# Recognizing a helix-and-strand surface on RelE

A site that mixes hydrocarbon, charged side chains and exposed backbone asks a partner to do several things at once: cover the nonpolar patches, accommodate the charges and replace the hydrogen bonds that water supplies. The addiction module toxin RelE from Betaproteobacteria poses this problem to an 80-residue minibinder. All structures and shifts in binding described here are computed, and none has been checked by experiment.

Target sequence: MSTVFLSPAAFQDLVRLELFLYESKDPLAGELLDFILDALQVLTHQPGMGRPVEGGLRELIISRRRSFFLARYAWDDVLDRVMVARIRHQREAGYHDDEV

Starting binder: SFFEKLEKAEAKKDEGLSPRERAERRVWRSKIRISAAKKIYARAGGGIEVIQEGHMKEAYALLARLERDLEIVKKIEAAQ

Computed backbone of the complex, before any changes:
């Protein structure tokens, strides 16, 4: 069982994302934080669930309706820690939805 | 501060709004950010830990300033 830590950057990402949903009048506004935090809580029992990505990190895909959020994290299996580094909406990567 | 940097960036999106509307939106955004931060801290200890704390004092200070700015704008509008 691993402890899941929110880095300062991940904390800031969550605050920014919540406001983003309110401004776009997304029906997930008000529910986003519980939804994302519940998904991250799965990493306490399944820290390897996210797919491996570059830099020795992992990425958890968190999907709700038409929206995808991505959590990048490091798993230290010696210390049983998961460090969530960043959380973003899929479109925040600088790509448009119809470009890849 | 983190909250001040976020508000400055978001406020750039308010071009074209009246001074009162801009001040009202700044207050509204600050309240949403405080609510979000409080919810994240409330989840601490349930298997999720927050590494950094202490931002709430800065968040409340920003809100107080933005509320005062709104009151000033209302007084200027009433004088016009």
């Amino acid at each position: 069982m691993s402890t899941v830590f929110l880095s300062p950057a991940a904390f800031q990402d969550l605050v920014r994302l919540e406001l983003f949903l309110y401004e776009s009048k997304d029906p997930l506004a008000g529910e986003l934080l519980d939804f994302i935090l519940d998904a991250l809580q799965v990493l306490t029992h399944q820290p390897g669930m996210g797919r491996p990505v570059e830099g020795g990190l992992r990425e958890l895909i968190i999907s709700r309706r038409r929206s995808f959020f991505l959590a990048r994290y490091a798993w230290d299996d010696v210390l049983d820690r998961v460090m969530v580094a960043r959380i973003r909406h899929q479109r925040e990567a600088g790509y448009h939805d119809d470009e890849v | 501060s983190f909250f001040e940097k976020l508000e400055k960036a978001e406020a750039k999106k308010d071009e074209g709004l009246s001074p009162r509307e801009r001040a009202e939106r700044r207050v509204w955004r600050s309240k949403i950010r405080i609510s979000a931060a409080k919810k994240i801290y409330a989840r601490a200890g349930g298997g999720i830990e927050v590494i950094q704390e202490g931002h709430m004092k800065e968040a409340y200070a920003l809100l107080a300033r933005l509320e005062r700015d709104l009151e000033i704008v209302k007084k200027i509008e009433a004088a016009q």

In the starting model, the binder's second helix lies against the target's helices, flanked by its first helix, while a short binder strand pairs with the target's first strand. Each round makes one change to the template, the best design so far.

## The second helix and the loop beyond it

Against RelE, R33Y is predicted to make a far worse binder. The binder's Arg33, in the second helix, rests on target Val15. Tyrosine keeps that contact and adds a hydrogen bond to target Gln12, but the first helix loses contacts with target Val15 and Leu19. A rigid ring may fit here less easily than a flexible chain.

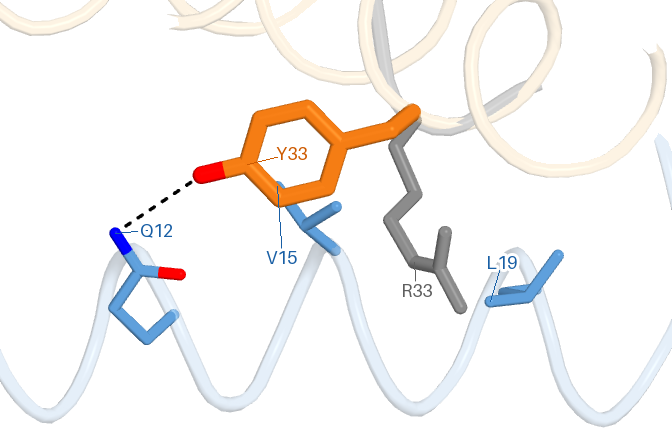
R33Y beside target Gln12, Val15 and Leu19, with the old side chain gray, the new one orange and target residues blue. In every panel, a dashed line is a polar contact in that particular model; the description keeps to bonds found in a majority of the models.

For I32E, the computed verdict is a large setback. The binder's Ile32 lies against target Leu19 and Tyr22, whereas glutamate reaches only Leu19. Placing a carboxylate on this nonpolar patch probably costs more than is recovered by a new salt bridge between binder Lys39 and target Glu18.

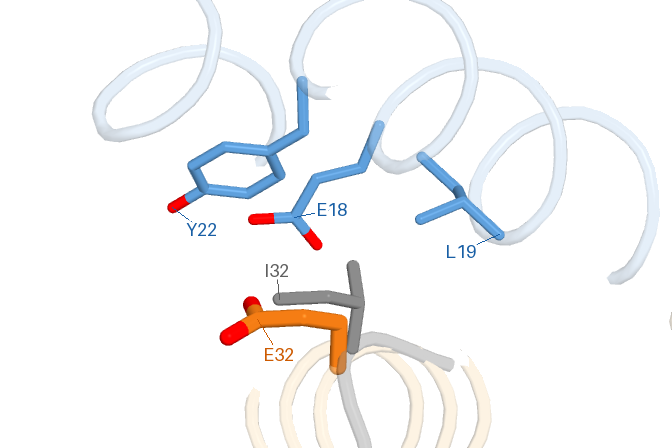
I32E with target Glu18, Leu19 and Tyr22.

The G46K variant's modelled engagement with the target intensifies, and it becomes the template. Both glycine and lysine in this loop hydrogen-bond to target Gln41 through the backbone. Target Glu18 gains contacts with binder Ile32 and Lys39, while binder Gly47 loses its backbone bond to target Val4. The new side chain has no partner of its own, so the benefit may be indirect.

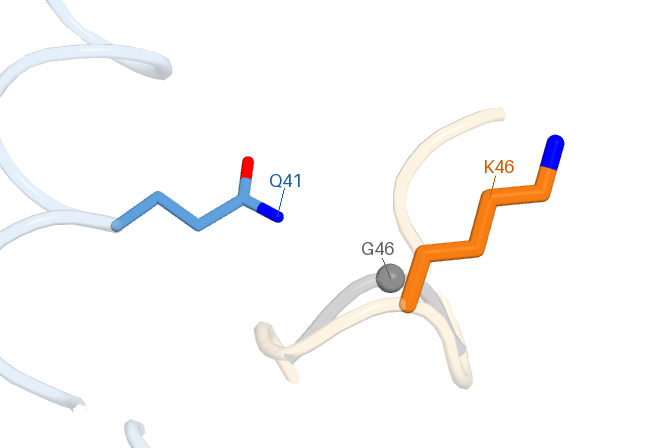
G46K next to target Gln41.

## Across the two helices

With A9E, the binder is expected to hold the target about as strongly as before, and the change is not kept. Neither alanine nor glutamate at this first-helix position makes lasting contact with RelE. The bond from binder Gly47 to target Val4 returns without evident benefit.

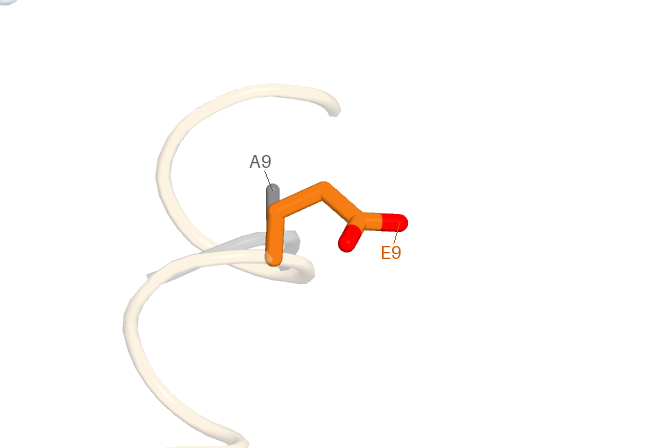
A9E, with no target residue near enough to draw.

Variant I40V has lower predicted affinity than the template. The binder's Ile40, in the second helix, nestles among target Phe11, Leu14 and Leu33. Valine, one carbon smaller, keeps Phe11 but trades the other two for target Leu6 and Leu37, and the helix loses contacts with target Glu18. The smaller residue seems to seat the helix less well.

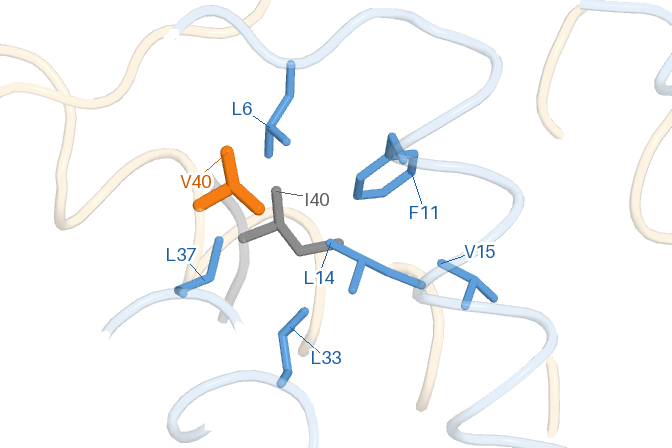
I40V among target Leu6, Phe11, Leu14, Leu33 and Leu37.

E10L makes for a worse binder in the calculation. The binder's Glu10, in the first helix, touches target Leu19 and sits near the like charge of target Glu23. Leucine preserves the contact and removes the apparent repulsion, so local chemistry does not explain the result. Packing rearranges elsewhere, with binder Phe2 leaving target Phe11 and binder Trp28 leaving Leu19.

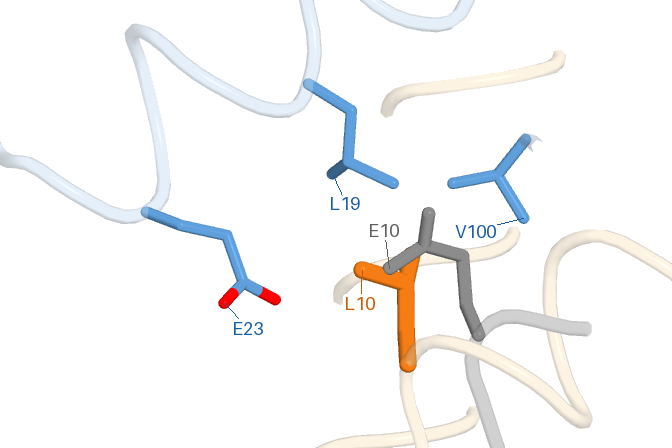
E10L with target Leu19, Glu23 and Val100.

K39P amounts to a severe predicted setback. The binder's Lys39 forms salt bridges with target Glu18 and Asp34, hydrogen-bonds to the backbone of target Gly30 and leans on target Leu33. Proline retains only the last of these. Lacking an amide hydrogen, it may also disturb the second helix, and this round cannot separate the two costs.

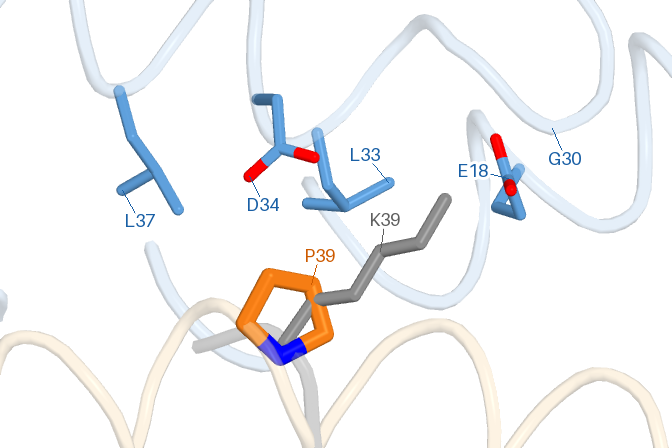
K39P with target Glu18, Gly30, Leu33 and Asp34.

## The strand and the adjoining helix face

With I48K, modelled engagement fades sharply. Ile48, on the binder's strand, fits against target Leu6, Leu37 and Gln41. Lysine finds no stable contact, and the binder shifts on the target, plausibly because burying a charge between leucines is too costly.

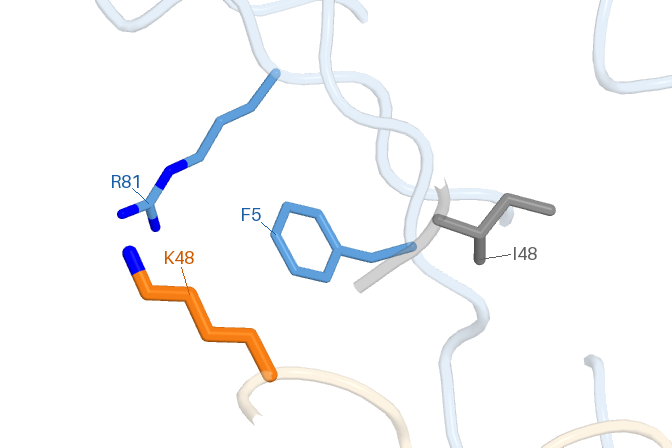
I48K, with the old binder laid onto the new pose, near target Phe5 and Arg81.

If the template carries V50L, it is expected to bind far less strongly. Both residues at this strand position touch target Phe11, but with leucine the binder moves, and its Glu10 and Trp28 lose target Leu19. Valine is compact and branches at the β carbon, which favors strands, so either size or backbone preference could be responsible.

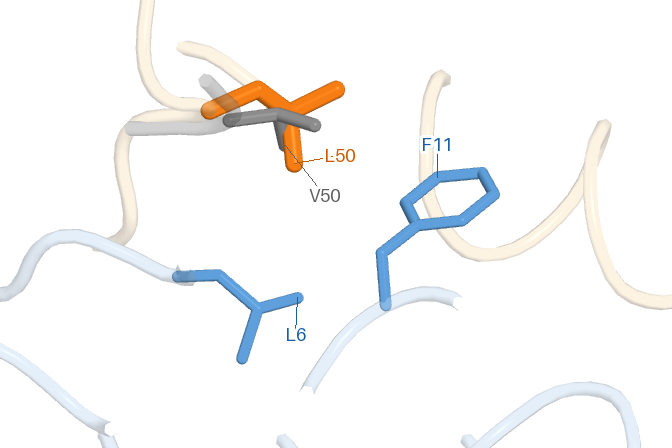
V50L beside target Leu6 and Phe11.

Variant R43V is similar to the template in predicted affinity and is not adopted. The binder's Arg43, late in the second helix, forms salt bridges with target Asp34 and Asp38, hydrogen-bonds to target Gln41 and the Asp34 backbone, and lies on target Leu37. Valine keeps only Leu37. The polar links may add little over solvation by water, or new contacts from the binder's loop and strand to target Val4 and Leu40 may compensate.

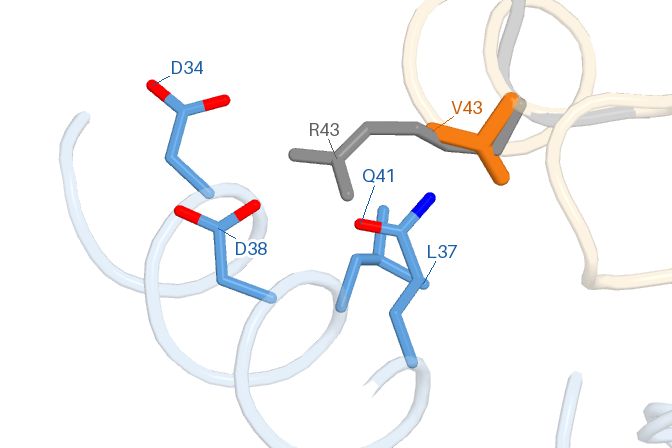
R43V with target Asp34, Leu37, Asp38 and Gln41.

I40F yields a much worse binder by prediction. The ring meets target Leu6 and Leu37, abandoning isoleucine's contacts with target Phe11, Leu14 and Leu33, and the first helix's contacts rearrange. Together with the valine result, this suggests that the pocket selects for shape as well as hydrophobicity.

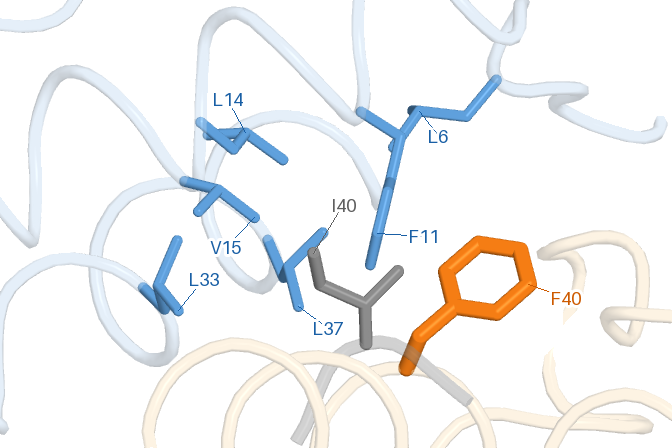
I40F among target Leu6, Phe11, Leu14, Leu33 and Leu37.

W28F is computed to be a neutral change, and the template stands. The binder's Trp28, early in the second helix, spreads over target Leu19, Tyr22 and Glu23, while phenylalanine merely grazes Tyr22. The broad indole contact apparently contributes less than its size suggests.

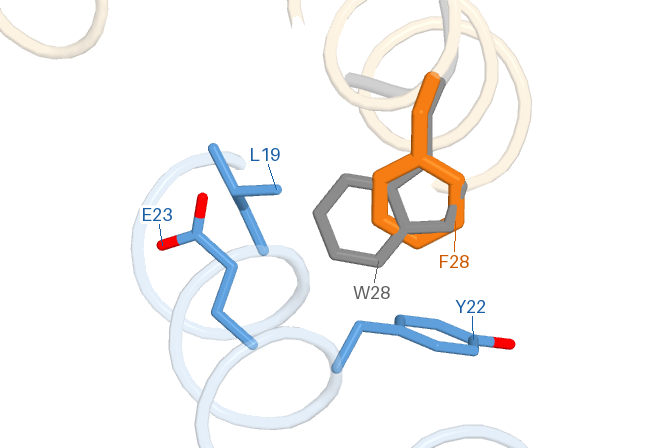
W28F with target Leu19, Tyr22 and Glu23.

The R43P variant's predicted engagement falls steeply. Proline loses all of arginine's contacts, including the one with target Leu37 that valine preserves. Since valine sheds the salt bridges without evident penalty, the likelier causes are a distorted helix or the loss of that packing.

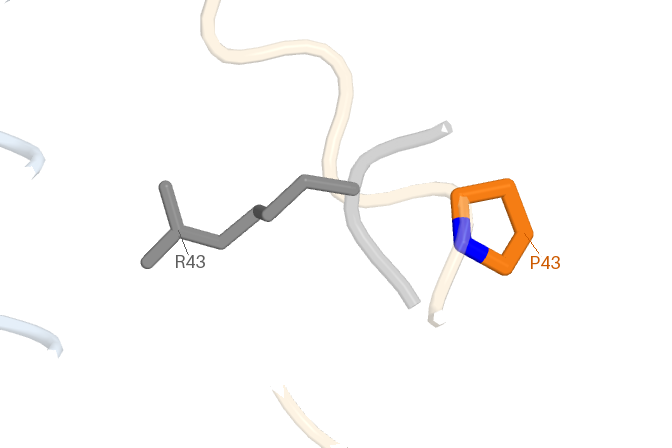
R43P, with the old binder laid onto the new pose and no target residue close enough to draw.

Given I48L, the binder should bind about as strongly, according to the model, and isoleucine stays. Leucine retains target Leu6 and Gln41 and exchanges target Leu37 for Val4. Set beside the lysine result, this suggests that the position needs hydrocarbon but allows some latitude in shape.

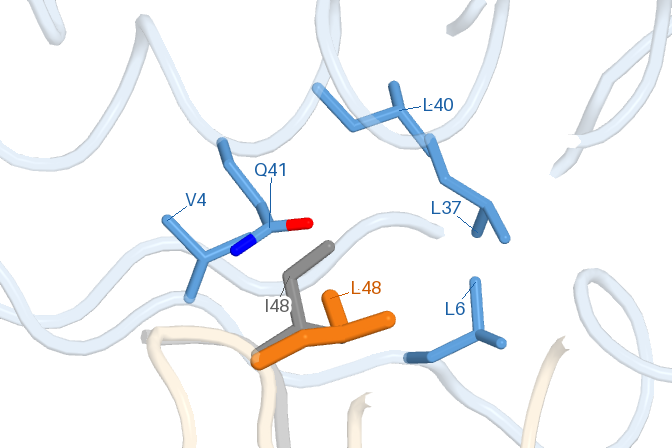
I48L with target Val4, Leu6, Leu37, Leu40 and Gln41.

## Around target Leu19

For R29L, computed affinity is far below the template's. The binder's Arg29, in the second helix, lies on target Leu19, and leucine touches both that residue and target Glu23. Binder Glu10 and Trp28 lose Leu19, although binder Lys13 gains a salt bridge to Glu23. Disturbed packing, or replacing a positive charge with hydrocarbon beside an acid, may account for the drop.

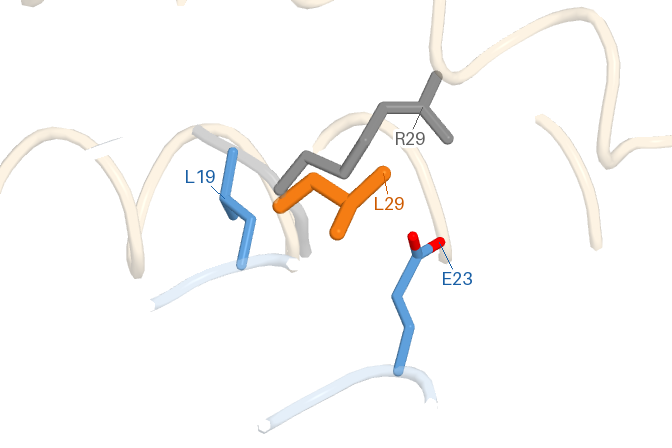
R29L beside target Leu19 and Glu23.

R33M makes for a better predicted binder and joins the template. Where arginine touches only target Val15, methionine also reaches target Leu19. Binder Phe3 takes over target Phe11 from Phe2, and binder Leu6 meets target Arg16 and Leu19, while binder Glu10 and Trp28 release Leu19. A flexible, uncharged chain plausibly follows this nonpolar surface better than arginine or tyrosine can.

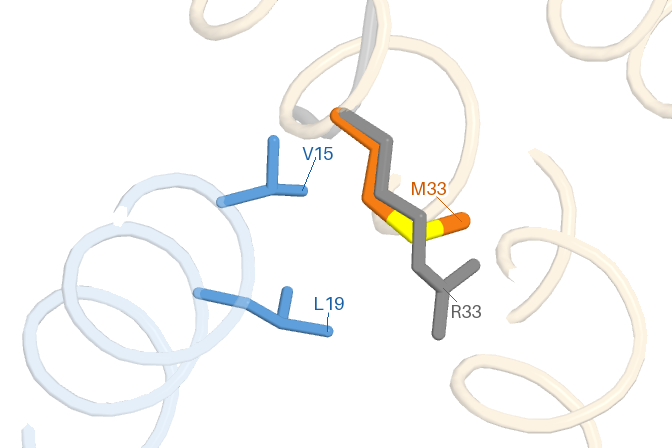
R33M beside target Val15 and Leu19.

## The interface as a whole

The best design is G46K/R33M. It is predicted to bind far better than the starting binder, and its interface is modelled with confidence.

Final binder: SFFEKLEKAEAKKDEGLSPRERAERRVWRSKIMISAAKKIYARAGKGIEVIQEGHMKEAYALLARLERDLEIVKKIEAAQ

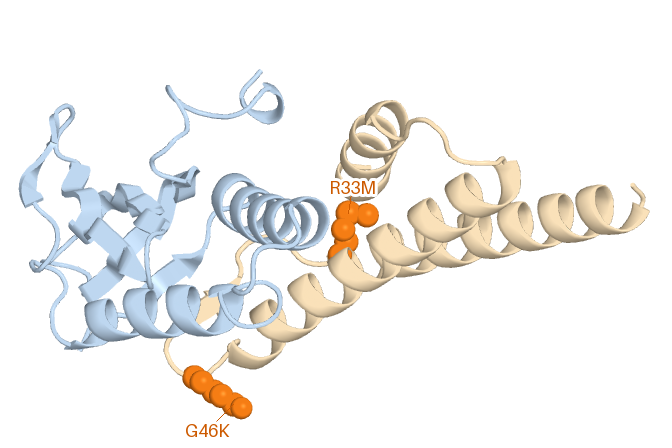
The final complex, with the target pale blue, the binder pale orange and the G46K/R33M side chains as orange spheres.

The predictions favor well-fitted nonpolar side chains at the center of the interface. On the binder's second helix, these are Ile32 against target Leu19 and Tyr22, Met33 across target Val15 and Leu19, and Ile40 against target Phe11 and Leu14. The binder's strand, part of a stretch that pairs with the backbone of target Val4 and Leu6, does best with isoleucine or leucine at 48 and valine at 50.

Around this core, the predictions favor the binder's charged Glu10, Arg29, Lys39 and Lys46, although contacts do not fully explain why. Binder positions 9, 28 and 43 tolerate glutamate, phenylalanine and valine, respectively. The changes to avoid in the binder are charge at 32 or 48, aromatic rings at 33 or 40, a smaller residue at 40, leucine at 10, 29 or 50, and proline in the second helix.